An aspartate on a loop marks this site on the target, a protein of the polyketide cyclase/dehydrase and lipid transport family. Nearby lie a helix and a hydrophobic pocket lined mostly by strand residues. The binder is a nanobody, numbered sequentially along its chain. All structures and binding effects here come from computation, not experiment.

Target: MKKISISFELPTVSMPHKIWPYFTDFSLRKLWETDLEEFTITGEMKSGVNGLFKLENMPAMKVVLSTVLINRELTERFDIPDIGALFFSHQIIEYSDNKYAIKAVIELEPTVELSNKVCYDFLKNISNDIIDKAFLLKELVEK

Starting nanobody: DVQLQASGGGSVQAGGSLRLSCVASQNISRFFLLGWYRQVPGSQRERVALIREDWTKYAGSVEGRFTISRDNAKNSIYLQMNNLKPEDSAVYYCRATSFPYYWGQGTQVTVSS

Co-folded model of the target and the binder:
Amino acid sequence: MKKISISFELPTVSMPHKIWPYFTDFSLRKLWETDLEEFTITGEMKSGVNGLFKLENMPAMKVVLSTVLINRELTERFDIPDIGALFFSHQIIEYSDNKYAIKAVIELEPTVELSNKVCYDFLKNISNDIIDKAFLLKELVEK
Amino acid sequence: DVQLQASGGGSVQAGGSLRLSCVASQNISRFFLLGWYRQVPGSQRERVALIREDWTKYAGSVEGRFTISRDNAKNSIYLQMNNLKPEDSAVYYCRATSFPYYWGQGTQVTVSS
């Protein structure tokens, strides 16, 4: 069964090393992910490290940082009961003209038989919040 | 904040019926997936029934005996449990899923032989 994803990019003049701490440092991340209550990891910041992620008025969730590529990509995996694995990938892209973008990829690997329509409906429901937060991030890193 | 209030549990003889209810504090049409789960002490919660607007799914052990349904106007989902067996005894939980997901408090079902 293939992975199903939605992605978008926001162009930015901000440099990767300025953007990256906003993915990984709780005090900076909370500035654009404003409902964040906890984002802690149980070891070194590297691919495969486990952590805890909590948004306001929601249960705390186990997270795995499935990909950690400094100044390039932080991907967070959540296992959603009876849906599958959900990945939120935060990427910094360099265009060919030495311009950058903040790219978000939301990806679902279903663990149950779900039609493409059902999978994309799920991703669509999540994407509005992610897009709103991405615009806040862009504003912060371009100051 | 989302709250799910499950009710309708109790004690019944084998072969009997019970109807569980779960009332949400918000409009249930906002959730991608709704369902009922159950747990006996020392075990993981197991899926019993799932519902979307366009389909339902059941665990094999309850198919034909249990029916999940929803009433959007009352922000509720239900589990009609017929022909109950002692092995159906468990705490039953409702769940609402978007990102993330929410659990209701359990309601005890006890089936006597």

That aspartate, Asp82, forms salt bridges with the binder's Arg47 and Arg95 and a hydrogen bond with its Tyr37. Each mutant is built on and compared with the working design, initially this nanobody.

## Phe99Leu

The binder's Phe99, in CDR3, sits among target residues Met61, Phe78, Ile80, Leu86, Phe88 and Ile126. With leucine there, the modelled interface deteriorates, and the mutation is dropped. The mutant cannot be placed reliably, but leucine probably fills the pocket less fully than an aromatic ring.

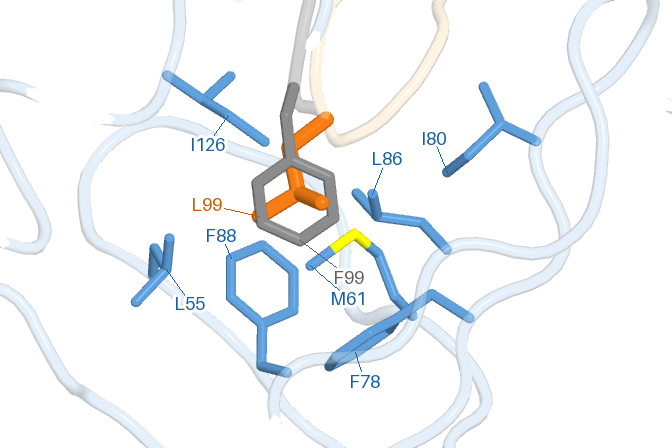
Phe99Leu, with the old side chain gray, the new one orange, and target residues including Met61, Phe78 and Phe88 blue. Only one of the repeated predictions is pictured each time, with dashes for its possible hydrogen bonds; the text follows the consensus of the predictions, so the two can differ.

## Phe32Ala/Phe99Met

Methionine enters the pocket position, while alanine replaces CDR1's Phe32, which rests against the target's Ile83, Val118, Asp121 and Phe122. The pair is predicted to destabilize the complex and is set aside. Its geometry is uncertain; lost hydrophobic bulk at either position could be responsible.

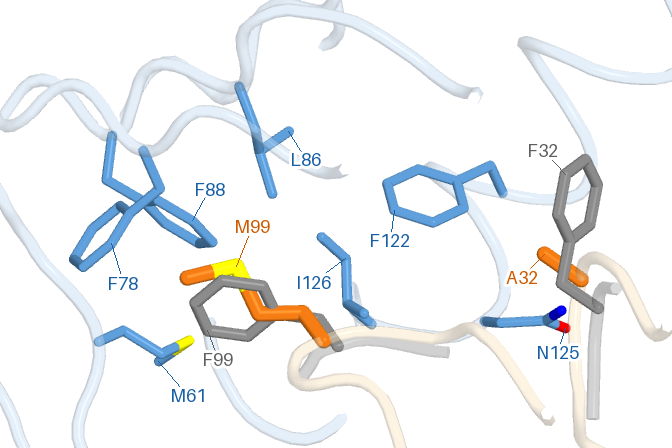
Phe32Ala/Phe99Met beside target Met61, Phe88 and Phe122.

## Phe32Tyr/Ser98Ile

This mutant adds a hydroxyl to the helix-facing Phe32 and enlarges CDR3's Ser98, which only grazes target Phe122. It is expected to reduce affinity, so neither mutation stays. Crowding near the helix is possible, though no dependable structure shows it.

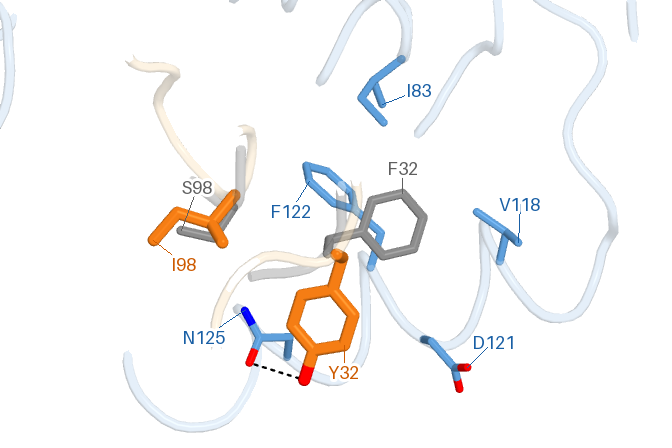
Phe32Tyr/Ser98Ile near target Asp121, Phe122 and Asn125.

## Tyr102Arg

In CDR3, Tyr102 brushes the target's Asn57 and Met58. Arginine is predicted to destabilize the complex, and tyrosine remains. With the mutant's placement unresolved, contacts cannot explain the loss.

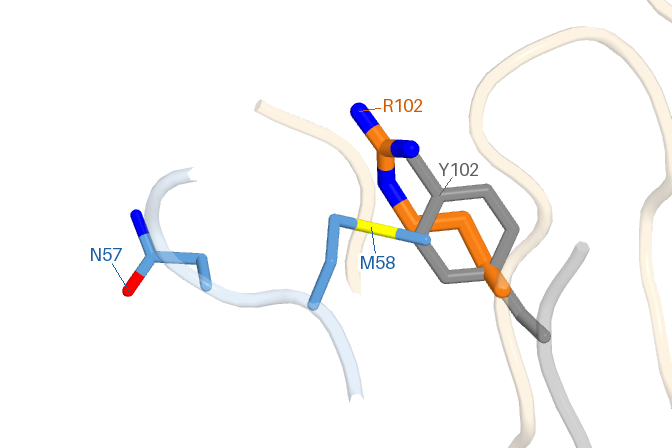
Tyr102Arg next to target Asn57 and Met58.

## Ser98Tyr/Phe99Met

Two CDR3 neighbors change: Ser98, at the edge of target Phe122, and the pocket-filling Phe99. The modelled interface deteriorates, leaving the working design unchanged. No trustworthy arrangement emerges. Every mutant lacking the Phe99 ring has lost ground, suggesting that it matters, although Ser98Tyr may contribute here.

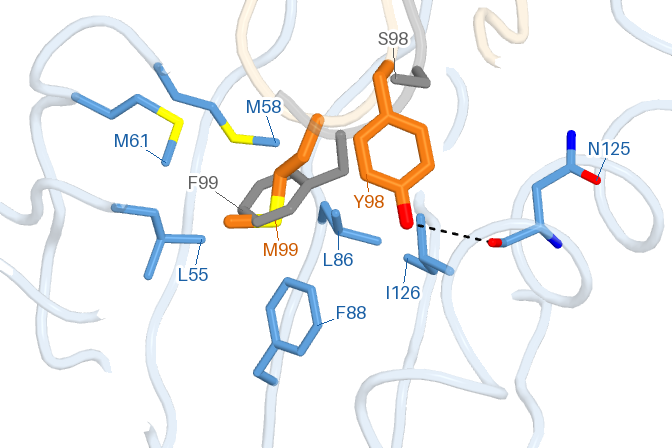
Ser98Tyr/Phe99Met with target Met61, Phe88 and Asn125.

## Phe32Val/Arg52His

Phe32 lies against the target helix and Ile83, while CDR2's Arg52 touches target Val118 and forms a salt bridge with Asp121. When both are replaced, the modelled interface improves, and this becomes the working design.

Val32 contacts target Asp121, Phe122 and Asn125; His52 meets Val118 and hydrogen-bonds to Asp121. The binder's Arg30 backbone gains a hydrogen bond to Asn125, and its Glu53 pairs with target Lys117, despite approaching the like-charged Asp121. Smaller side chains may let both loops settle against the helix, but neither mutation can be credited alone.

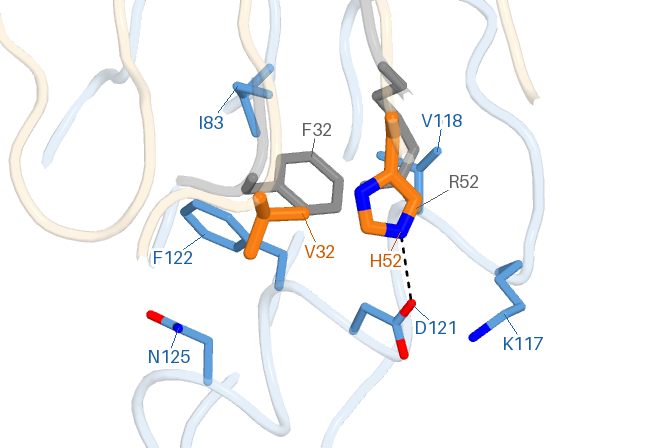
Phe32Val/Arg52His facing target Val118, Asp121, Phe122 and Asn125.

## Leu33Ile

CDR1's Leu33 leans on target Ile83. Swapping it for isoleucine is expected to enhance affinity, and the mutation is carried forward. Ile33 keeps Ile83 and adds target Val118, while the binder's Phe99 regains contact with Ile126. Branching nearer the backbone seems to suit the space between target strand and helix.

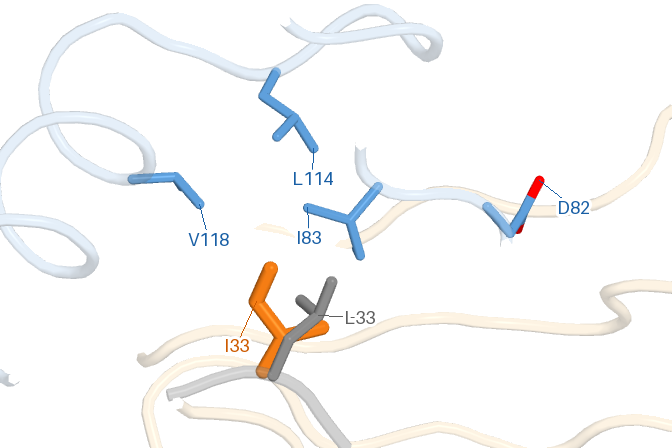
Leu33Ile beside target Ile83 and Val118.

## Ile33Tyr

Tyrosine now replaces the isoleucine spanning target Ile83 and Val118. It is predicted to destabilize the complex severely, so Ile33 stays. The new contacts are uncertain, but a space that accepts leucine and isoleucine may be too tight for a long ring with a polar tip.

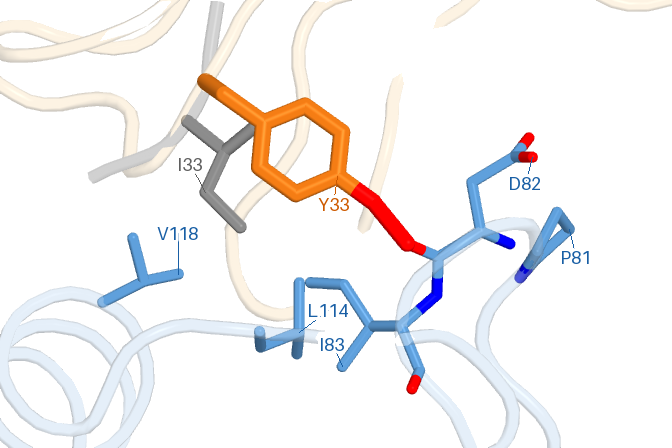
Ile33Tyr among target Asp82, Ile83, Leu114 and Val118.

## Lys57Leu

Lys57, in CDR2, rests on the target's loop residue Val112. With leucine, the modelled interface improves greatly, and the working design takes the mutation.

Leu57 only skims target Val112 and Glu113, so its own contacts do not explain the gain. Elsewhere, the binder's Ile33 adds Leu114 and Phe122, and its Tyr37 recovers the hydrogen bond to Asp82. Removing the charged side chain may help the whole face seat better.

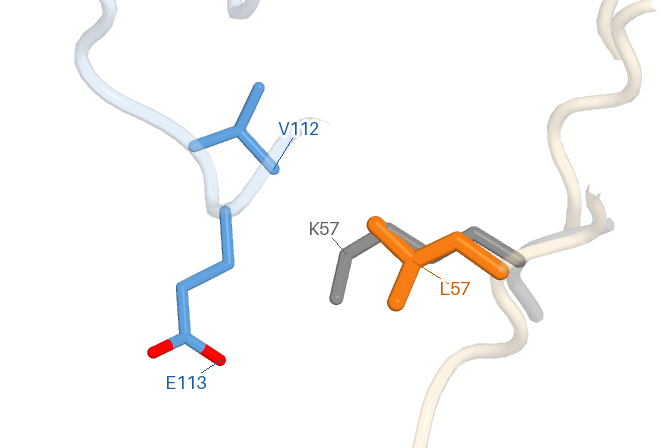
Lys57Leu near target Val112 and Glu113.

## Val32Phe/Tyr101Asn

Phenylalanine returns where Val32 meets target Asp121, Phe122 and Asn125, and asparagine replaces CDR3's Tyr101, which covers target Ile80 and Pro81. The combination is expected to reduce affinity sharply and is discarded. Without a reliable structure, crowding at the helix and lost packing on the loop are both plausible.

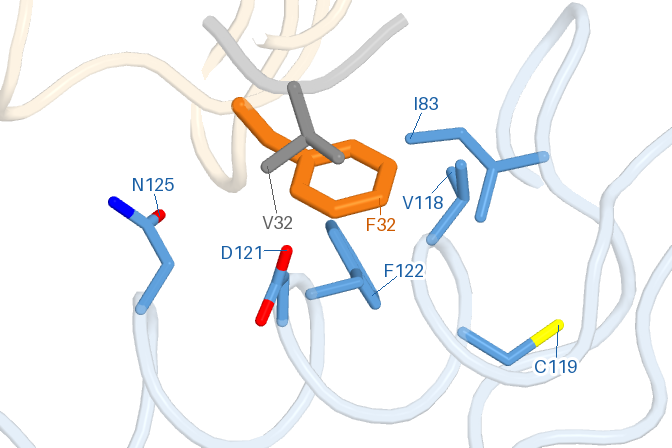
Val32Phe with target Val118, Asp121, Phe122 and Asn125.

## Val32Leu/Glu53Thr

Both binder positions face the helix, Val32 reaching Asn125 and Glu53 pairing with Lys117. Changing them is predicted to destabilize the complex substantially, and both are retained as they were.

Leu32 touches Asp121 and Phe122 but not Asn125, and Thr53 finds no lasting partner. The binder's Arg30 loses its hydrogen bond, and Ile33 leaves Leu114 and Phe122. The missing salt bridge, a displaced CDR1, or both could account for this.

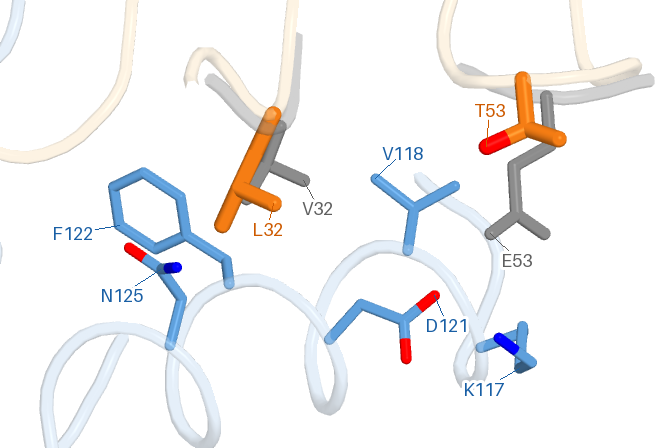
Val32Leu/Glu53Thr opposite target Lys117, Asp121 and Asn125.

## Tyr101Asp

Aspartate replaces the binder ring lying over target Ile80 and Pro81. Predicted affinity is essentially unchanged, and the working design keeps tyrosine. Asp101 hardly reaches either residue. The binder's Phe99 gains target Met58 and its Tyr102 hydrogen-bonds to the Asn57 backbone, while its Pro100 loses Met61. These shifts may cancel out.

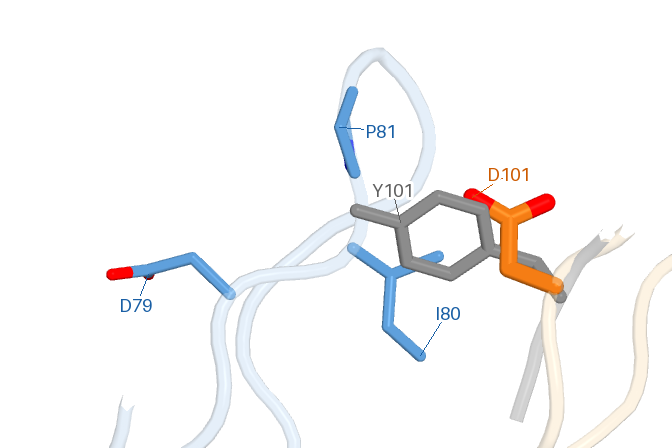
Tyr101Asp by target Asp79, Ile80 and Pro81.

## Thr97Ser/Ser98Pro

In CDR3, Thr97 presses on target Phe122, and Ser98 lightly contacts Ile80, Phe122 and Asn125. The modelled interface deteriorates markedly with this pair, which is not kept. Both new residues make only glancing contact, and the binder's Asp1 loses a backbone hydrogen bond with target Asn57. Losing threonine's methyl group may cost packing, and proline may distort the loop.

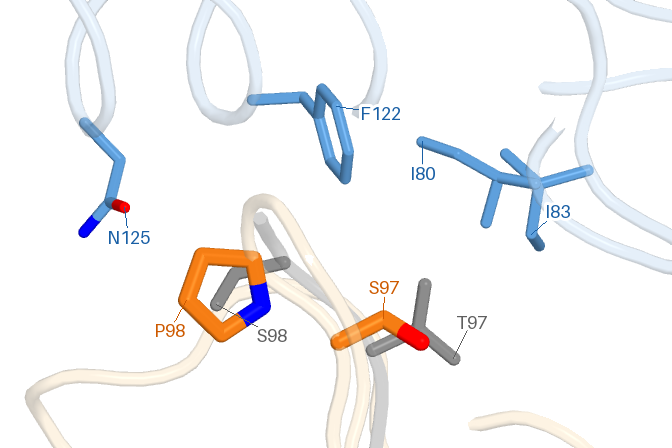
Thr97Ser/Ser98Pro near target Ile80, Phe122 and Asn125.

## Ser98Met/Tyr101Phe

The loosely engaged Ser98 grows longer, and Tyr101, over target Ile80 and Pro81, loses its hydroxyl. Together they are expected to reduce affinity strongly, and neither is adopted. Both positions keep their previous contacts, leaving the loss unexplained.

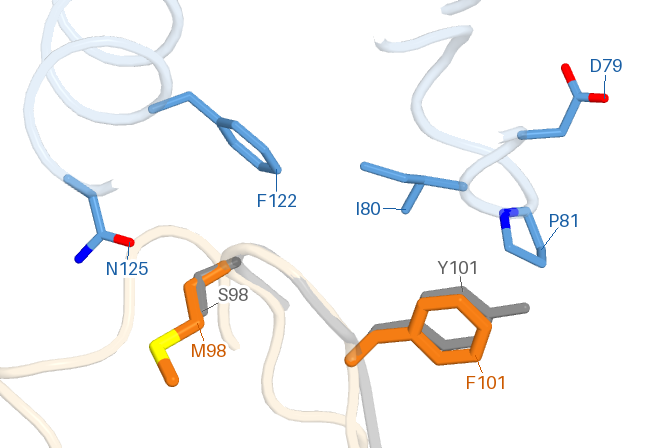
Ser98Met/Tyr101Phe with target Ile80, Pro81 and Phe122.

## Ser98Leu

Ser98, on the fringe of target Ile80, Phe122 and Asn125, now changes alone. The modelled interface holds about level, so serine stays. Leu98 nestles against target Phe122, Asn125 and Ile126, but the binder's Arg30 loses its backbone hydrogen bond to Asn125, perhaps offsetting the added packing.

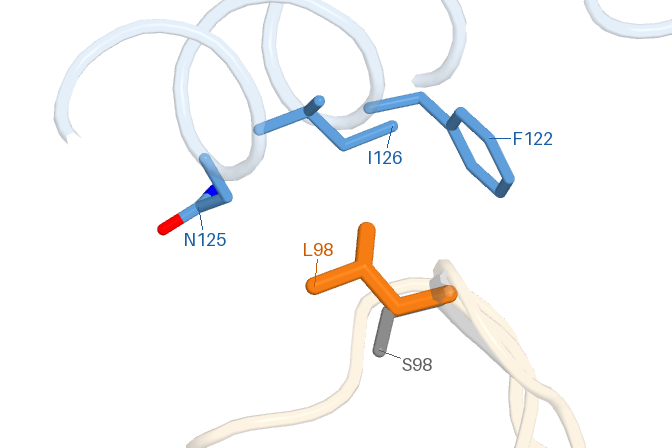
Ser98Leu beside target Phe122, Asn125 and Ile126.

## What the target wants

The best design carries Phe32Val/Leu33Ile/Arg52His/Lys57Leu. Its interface is modelled with confidence, and it is predicted to bind far better than the starting nanobody.

Final nanobody: DVQLQASGGGSVQAGGSLRLSCVASQNISRFVILGWYRQVPGSQRERVALIHEDWTLYAGSVEGRFTISRDNAKNSIYLQMNNLKPEDSAVYYCRATSFPYYWGQGTQVTVSS

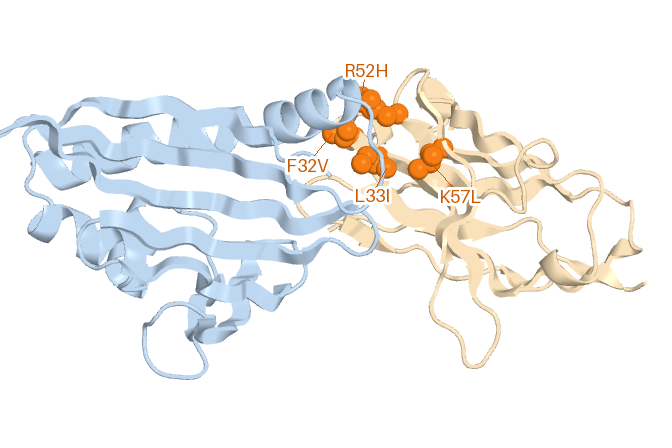
The final complex, with the target pale blue, the binder pale orange and the mutated side chains as orange spheres.

The predictions favor phenylalanine at binder position 99 for the hydrophobic pocket, isoleucine at 33 between target Ile83 and the helix, and leucine over lysine at 57. Along the helix they favor compact Val32 together with His52, which hydrogen-bonds to target Asp121. Binder Glu53 on Lys117 and Thr97 on Phe122 look worth preserving, though neither was changed alone. The binder's Tyr37 and Arg47 hold Asp82, and its Arg95 holds the Pro81 backbone; these polar contacts were never varied.

Leucine at binder position 98 and aspartate at 101 are each tolerated without predicted gain, while every paired mutation involving either position fares worse. The predictions argue against giving up the ring at 99, placing tyrosine at 33 and, more tentatively, enlarging Val32.